A phenylalanine on a loop is the landmark of this site, which also offers a partly nonpolar strand and several aspartates. The target is a nuclear transport factor 2 family protein from Nocardia.

Target sequence: MPGKLGRGPANPLANVTGMSEISDVADRLAIIETITKMFVYCDQKRWDDLLGVFTEKVDFDGGFGGAAAVRDAADIVGDWRTGLGDLDALQHQSGNHLIELRGDTAKVHADSIAVHVKNDAVHGKTRTFIGSYDLAVERGGDGWRVSKFHYLLKAIEGNADLT

Starting minibinder, 65 residues: DLEVQKKAINMMWKLKKIAKKHPSPEFREEAKKLLKELKELFHSGADEEVLEFIKKIEEKIKKNQ

Every structure here is computed, and every verdict on binding is a prediction rather than a measurement. The binder meets the target with helices 1 and 2. Each round alters the best design so far, called the baseline.

Round 1. On binder helix 1, L2 rests on the target strand from L153 to I156, while K16 hydrogen-bonds to the backbone of target T82 and forms a salt bridge with D86. What do L2->A and K16->A do?

Result: The design ranks far worse, and the model cannot place it reliably. Alanine probably removes useful contacts, though the two changes cannot be judged separately.

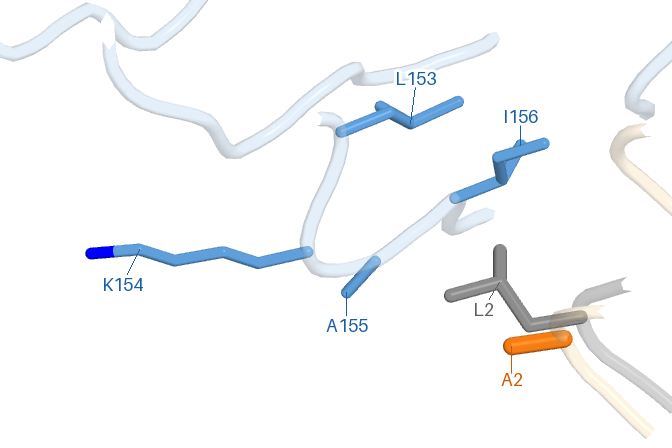
L2->A beside target L153 to I156, with the old side chain gray, the new one orange and target residues blue. Here and below, any dashes link polar atoms that lie close in one sampled model; the text goes by what most predictions agree on, which may be fewer bonds.

Round 2. Also on helix 1, M12 lies against target D161 and K21 grazes target T82. How do M12->A and K21->I fare?

Result: By the model, this variant is less likely to bind. Neither new side chain keeps a steady hold on the target, and the contacts that binder Q5 and H43 gain apparently fail to compensate.

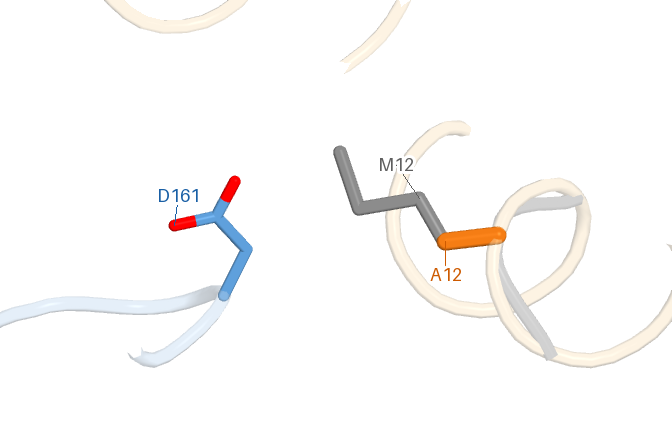
M12->A, shown with target D161.

Round 3. Binder M12 touches target D161, and K17, further along helix 1, forms a salt bridge with target D79. What follows from M12->Y and K17->R?

Result: The pair ranks worse. Y12 hydrogen-bonds to D161 and R17 keeps the bridge, but R17 also sits near the positive target R71, and binder K16 loses its hydrogen bond and salt bridge. Repulsion and lost contacts may outweigh the new bond.

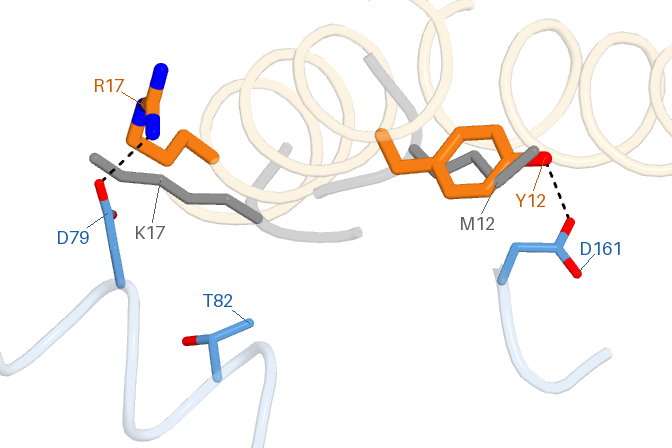
K17->R and M12->Y with target D79, T82 and D161.

Round 4. Two polar residues of helix 1 meet nonpolar target residues: Q5 touches I156, and N10 touches the loop phenylalanine, F64. What happens with Q5->F and N10->M?

Result: Binding becomes far less likely, by the model, and no dependable pose emerges. The larger side chains may not fit the available space.

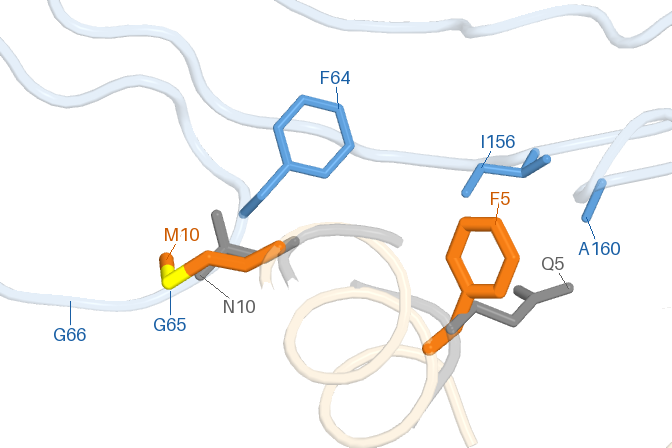
Q5->F and N10->M near target F64, I156 and A160.

Round 5. Binder K16 engages target T82 and D86. On helix 2, H43 leans on target H123 and hydrogen-bonds to D161. Where do K16->L and H43->F leave the design?

Result: It ranks far worse, without a trustworthy placement. Phenylalanine cannot reproduce histidine's hydrogen bond, a plausible cause that this pair alone cannot establish.

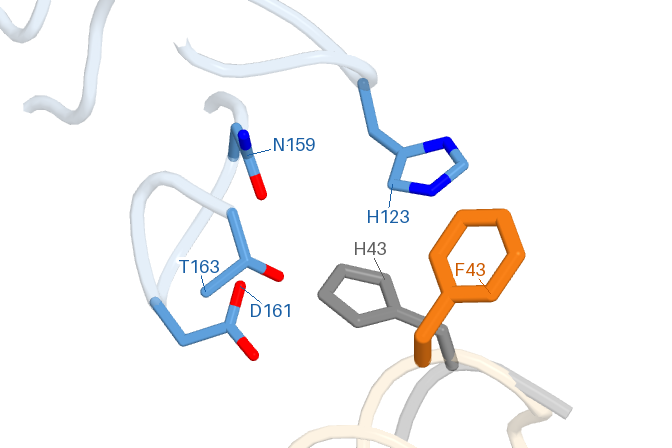
H43->F among target H123, N159, D161 and T163.

Round 6. Binder Q5 and N10 still touch target I156 and F64, respectively. What about Q5->L with N10->M?

Result: This version ranks worse than the baseline. L5 and M10 keep the same partners, but binder W13 loses its contacts with target W80, G83 and L84. The added nonpolar surface seems to buy little while disturbing how the helix sits.

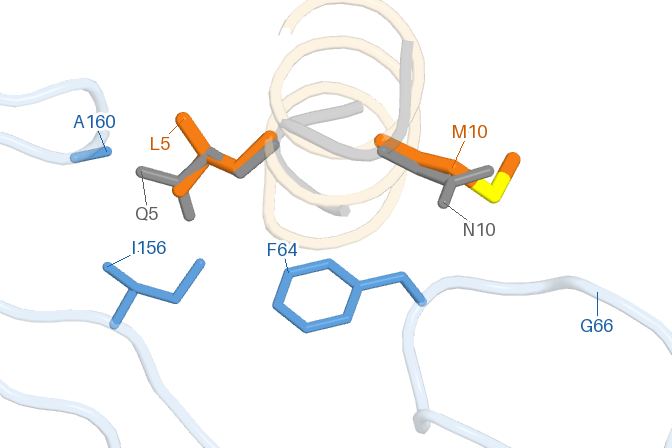
Q5->L and N10->M with target F64, G66, I156 and A160.

Round 7. I9 on helix 1 contacts target F64 and A160, and F42 on helix 2 covers target A160 and D161. What is the effect of I9->V and F42->M?

Result: The model finds the design far less likely to bind. V9 keeps F64 and M42 keeps D161, but neither reaches A160. Uncovering that alanine from both sides may be the cost.

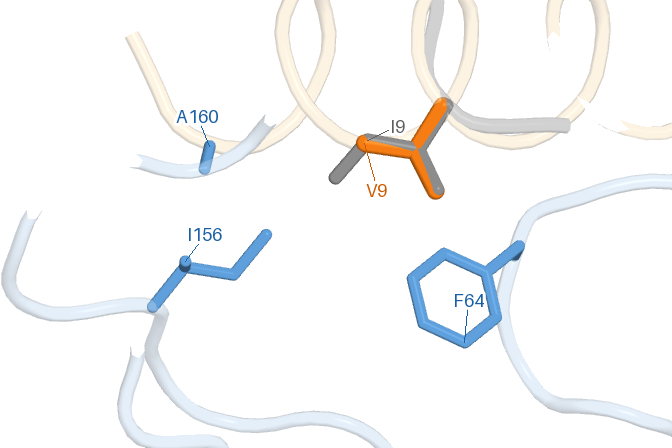
I9->V beside target F64, I156 and A160.

Round 8. Binder K21 only brushes target T82, and K39 on helix 2 rests on target T163. How do K21->T and K39->R compare?

Result: The ranking is about the same, so the starting design remains the baseline. T21 has no lasting contact and R39 still meets T163, suggesting that either long, positive side chain serves at position 39.

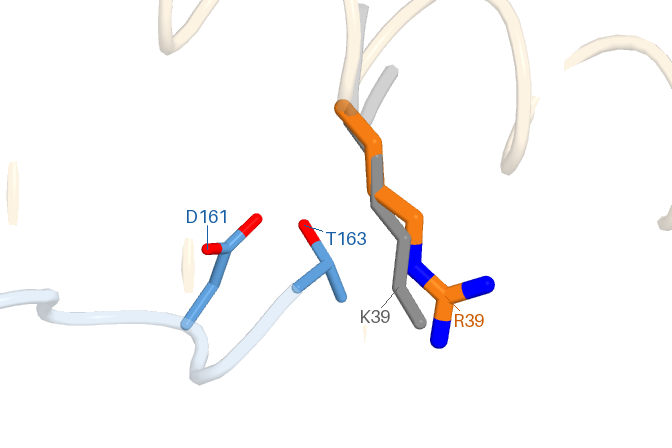
K39->R with target D161 and T163.

Round 9. Binder K16 bonds to the backbone of target T82 and pairs with D86, while K21 hardly reaches T82. What comes of K16->L and K21->H?

Result: The design ranks better, and both changes enter the baseline. L16 lies against T82, H21 hydrogen-bonds to it, and binder K20 takes over the bridge to D86. Threonine has both a methyl and a hydroxyl, so a nonpolar and a polar partner may suit it well. This also points to H43->F as the likelier problem in round 5.

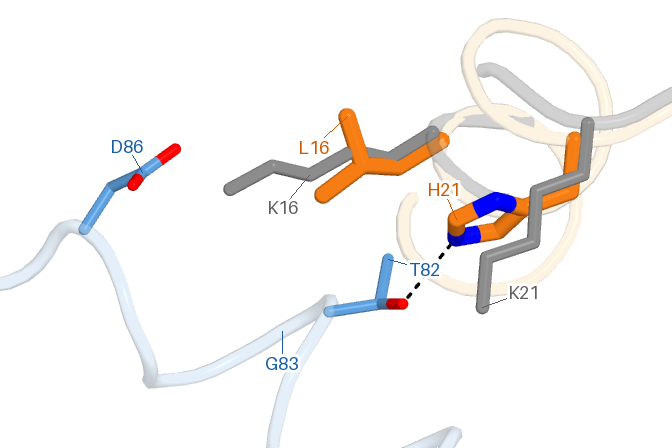
K16->L and K21->H near target T82, G83 and D86.

Round 10. Binder L2 now touches target K154, A155 and I156, and I9 touches target F64 and A160. What do L2->F and I9->V bring?

Result: By the model, the variant is more likely to bind, and it becomes the baseline. F2 spans the strand from L153 to I156, and V9 retains both F64 and A160. The ring's broader cover may explain the gain. Since valine is acceptable here, the loss in round 7 probably involves F42->M, alone or in combination.

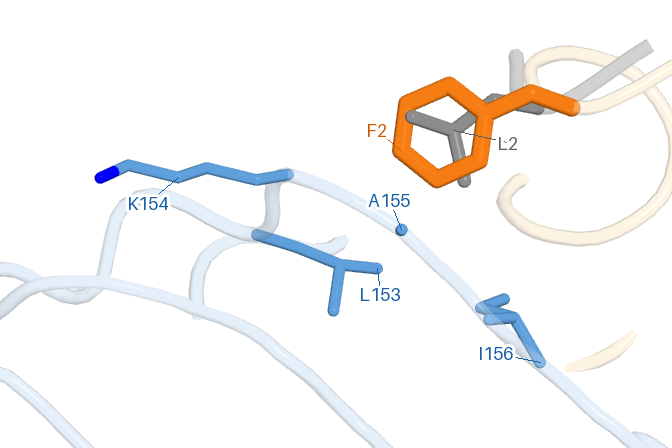
L2->F along target L153, K154, A155 and I156.

Round 11. Within helix 1, V9 meets target F64 and A160, and L16 meets target T82. How does the design respond to V9->P and L16->F?

Result: It ranks far worse, and its position on the target is uncertain. Proline lacks the backbone NH needed for helical hydrogen bonding, so it probably distorts the main binding helix.

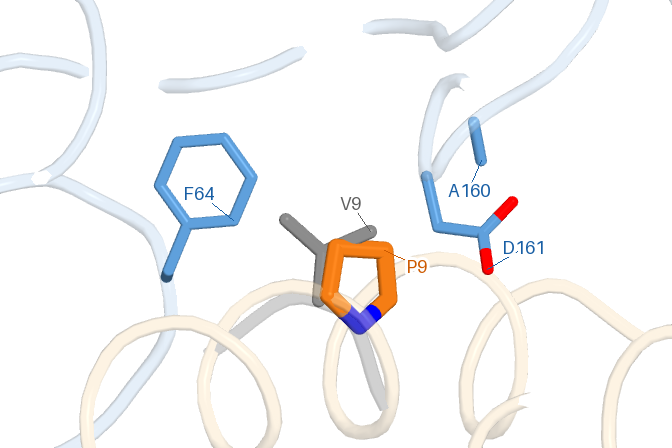
V9->P, laid onto the earlier design's pose, with target F64, A160 and D161.

Round 12. F53 and I57, on binder helix 3, have no regular contact with the target. What happens with F53->L and I57->V?

Result: The ranking hardly moves, and neither change is kept. Both smaller side chains stay off the interface, and the fold seems to tolerate them.

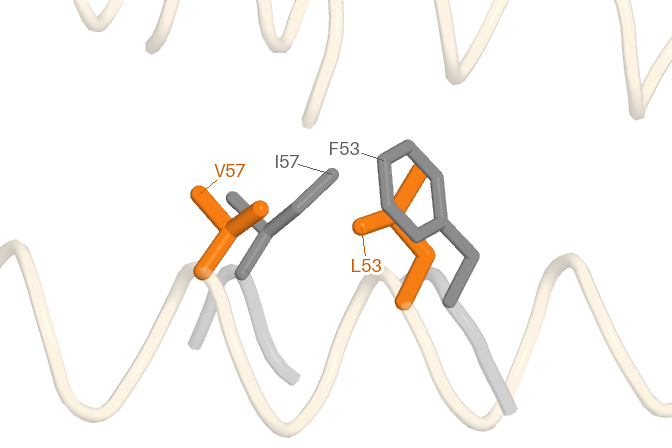
F53->L and I57->V, with no target residue near enough to draw.

Round 13. Binder K20 pairs with target D86, while H43 touches target H123 and hydrogen-bonds to D161. What do K20->Q and H43->T do?

Result: Far less likely to bind is the model's verdict, with no reliable pose. Glutamine lacks the charge for a salt bridge, and threonine may be too short to replace histidine. Either could matter, though both replacements of H43 now coincide with large losses.

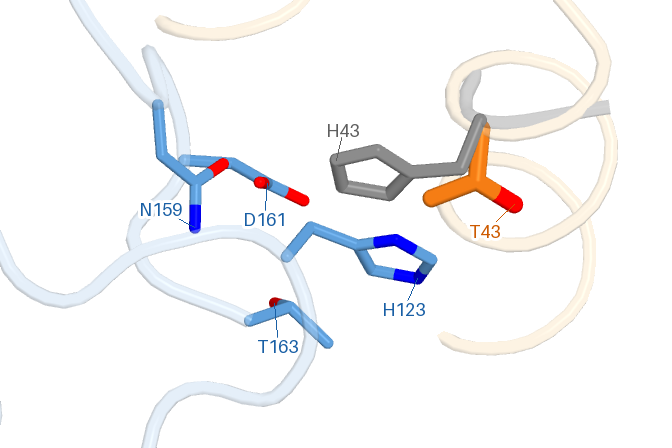
H43->T, laid onto the earlier design's pose, with target H123, N159, D161 and T163.

Round 14. In the current baseline, binder W13 sits against target F64 and F129, and L16 against target T82. How do W13->F and L16->K fare?

Result: Together they rank worse. F13 touches F64 and G83 but misses F129. K16 recovers its bonds to T82 and D86 as binder K20 loses its bridge. The design seems merely to swap one bridge for another while giving up aromatic surface.

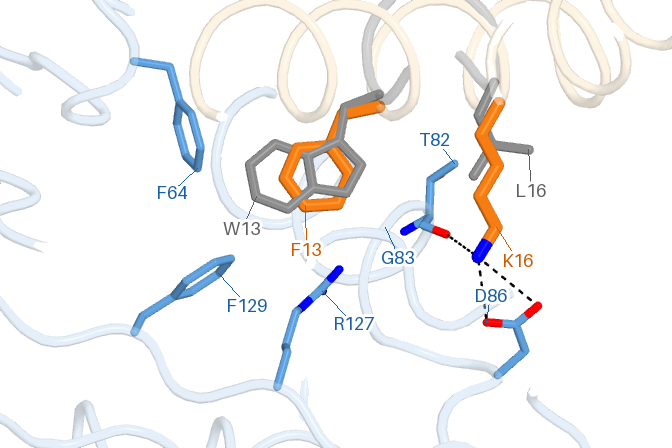
W13->F and L16->K near target F64, T82, G83, D86 and F129.

Round 15. Neither A8 on helix 1 nor F53 on helix 3 has a consistent target partner. What follows from A8->H and F53->L?

Result: This design ranks better, and both changes are carried forward. H8 lies against target D161 and hydrogen-bonds to it, and binder H43 adds a bond to target T163. L53 remains off the interface and belongs to the neutral pair of round 12, so H8 is the likelier contributor, although it is not tested alone.

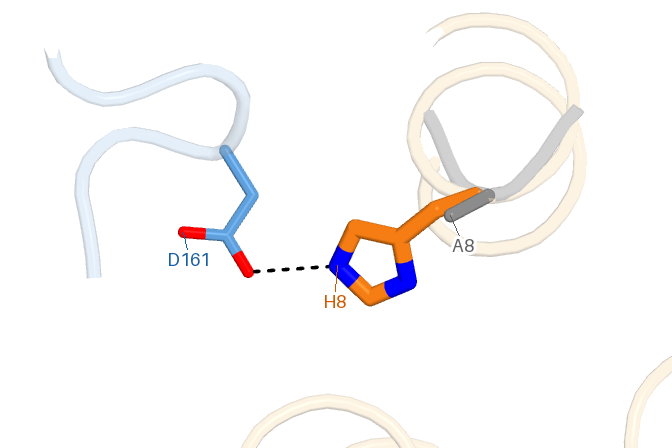
A8->H beside target D161.

Round 16. Binder F2 covers target L153 to I156, and L16 touches target T82. What if they trade side chains, with F2->L and L16->F?

Result: The swap makes binding less likely, by the model. L2 misses L153, F16 finds only T82, and binder W13 moves from target F64 and F129 to D79 and T82. A ring appears more useful on the strand than beside T82.

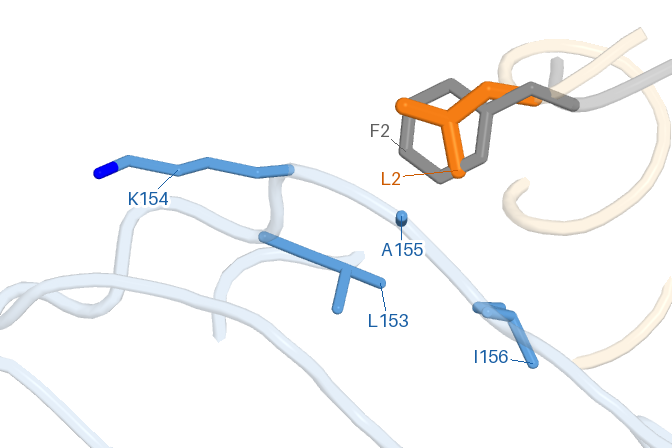
F2->L with target L153, K154, A155 and I156.

Round 17. Binder F2 lies along that same strand, and W13 contacts target F64 and F129. What is the effect of F2->W and W13->R?

Result: The variant ranks worse. W2 reaches only target A155 and I156, while R13 keeps F64, loses F129 and approaches the positive target R127. Poorer fit and charge repulsion may both contribute.

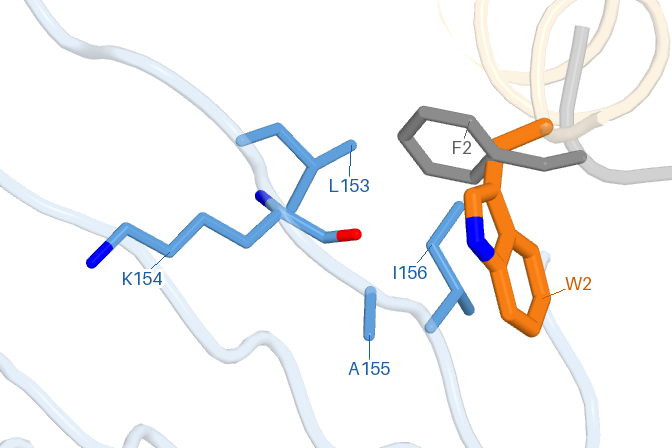
F2->W beside target L153 to I156.

Round 18. Binder V9 touches target F64 and A160, and K17 bridges to target D79 while lying near the like-charged R71. What comes of V9->T and K17->M?

Result: By the model, binding is about as likely as before, and the baseline stands. T9 keeps only F64, M17 rests on D79 and T82, binder W13 shifts to target D79, W80 and G83, and binder K20 loses its bridge. Relief from repulsion may offset the lost contacts.

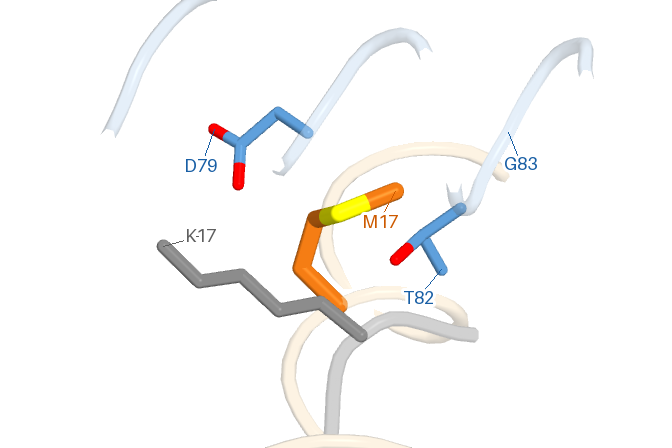
K17->M near target D79, T82 and G83.

The best design overall is that of round 15, which ranks far better than the start and has a confidently predicted interface. It carries L2->F, A8->H, I9->V, K16->L, K21->H and F53->L.

Final sequence: DFEVQKKHVNMMWKLLKIAKHHPSPEFREEAKKLLKELKELFHSGADEEVLELIKKIEEKIKKNQ

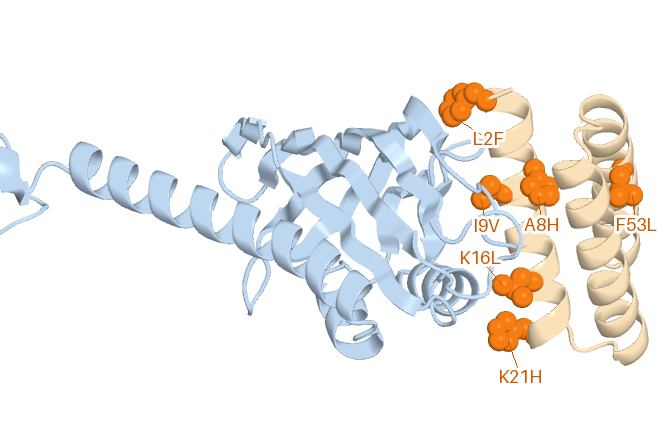
The whole final complex, with the target pale blue, the binder pale orange and side chains that differ from the start as orange spheres.

Because the changes come in pairs, preferences at single positions are inferences. On binder helix 1, the predictions favor a nonpolar face: phenylalanine at position 2 across target L153 to I156, a compact branched residue such as valine at 9 against F64 and A160, and tryptophan at 13 beside F64 and F129. Further along, they favor leucine at 16 with histidine at 21 around target T82, and lysine at 20 opposite D86. At the target loop around D161, they favor hydrogen-bonding histidines at binder positions 8 and 43, with phenylalanine at 42 covering A160. Positions 17 and 39 and the tested sites on helix 3 appear more forgiving.

The predictions argue against proline within helix 1, arginine near target R71 or R127, larger nonpolar residues at binder positions 5 and 10 together, and the tested replacements of binder M12, W13, F42 and H43.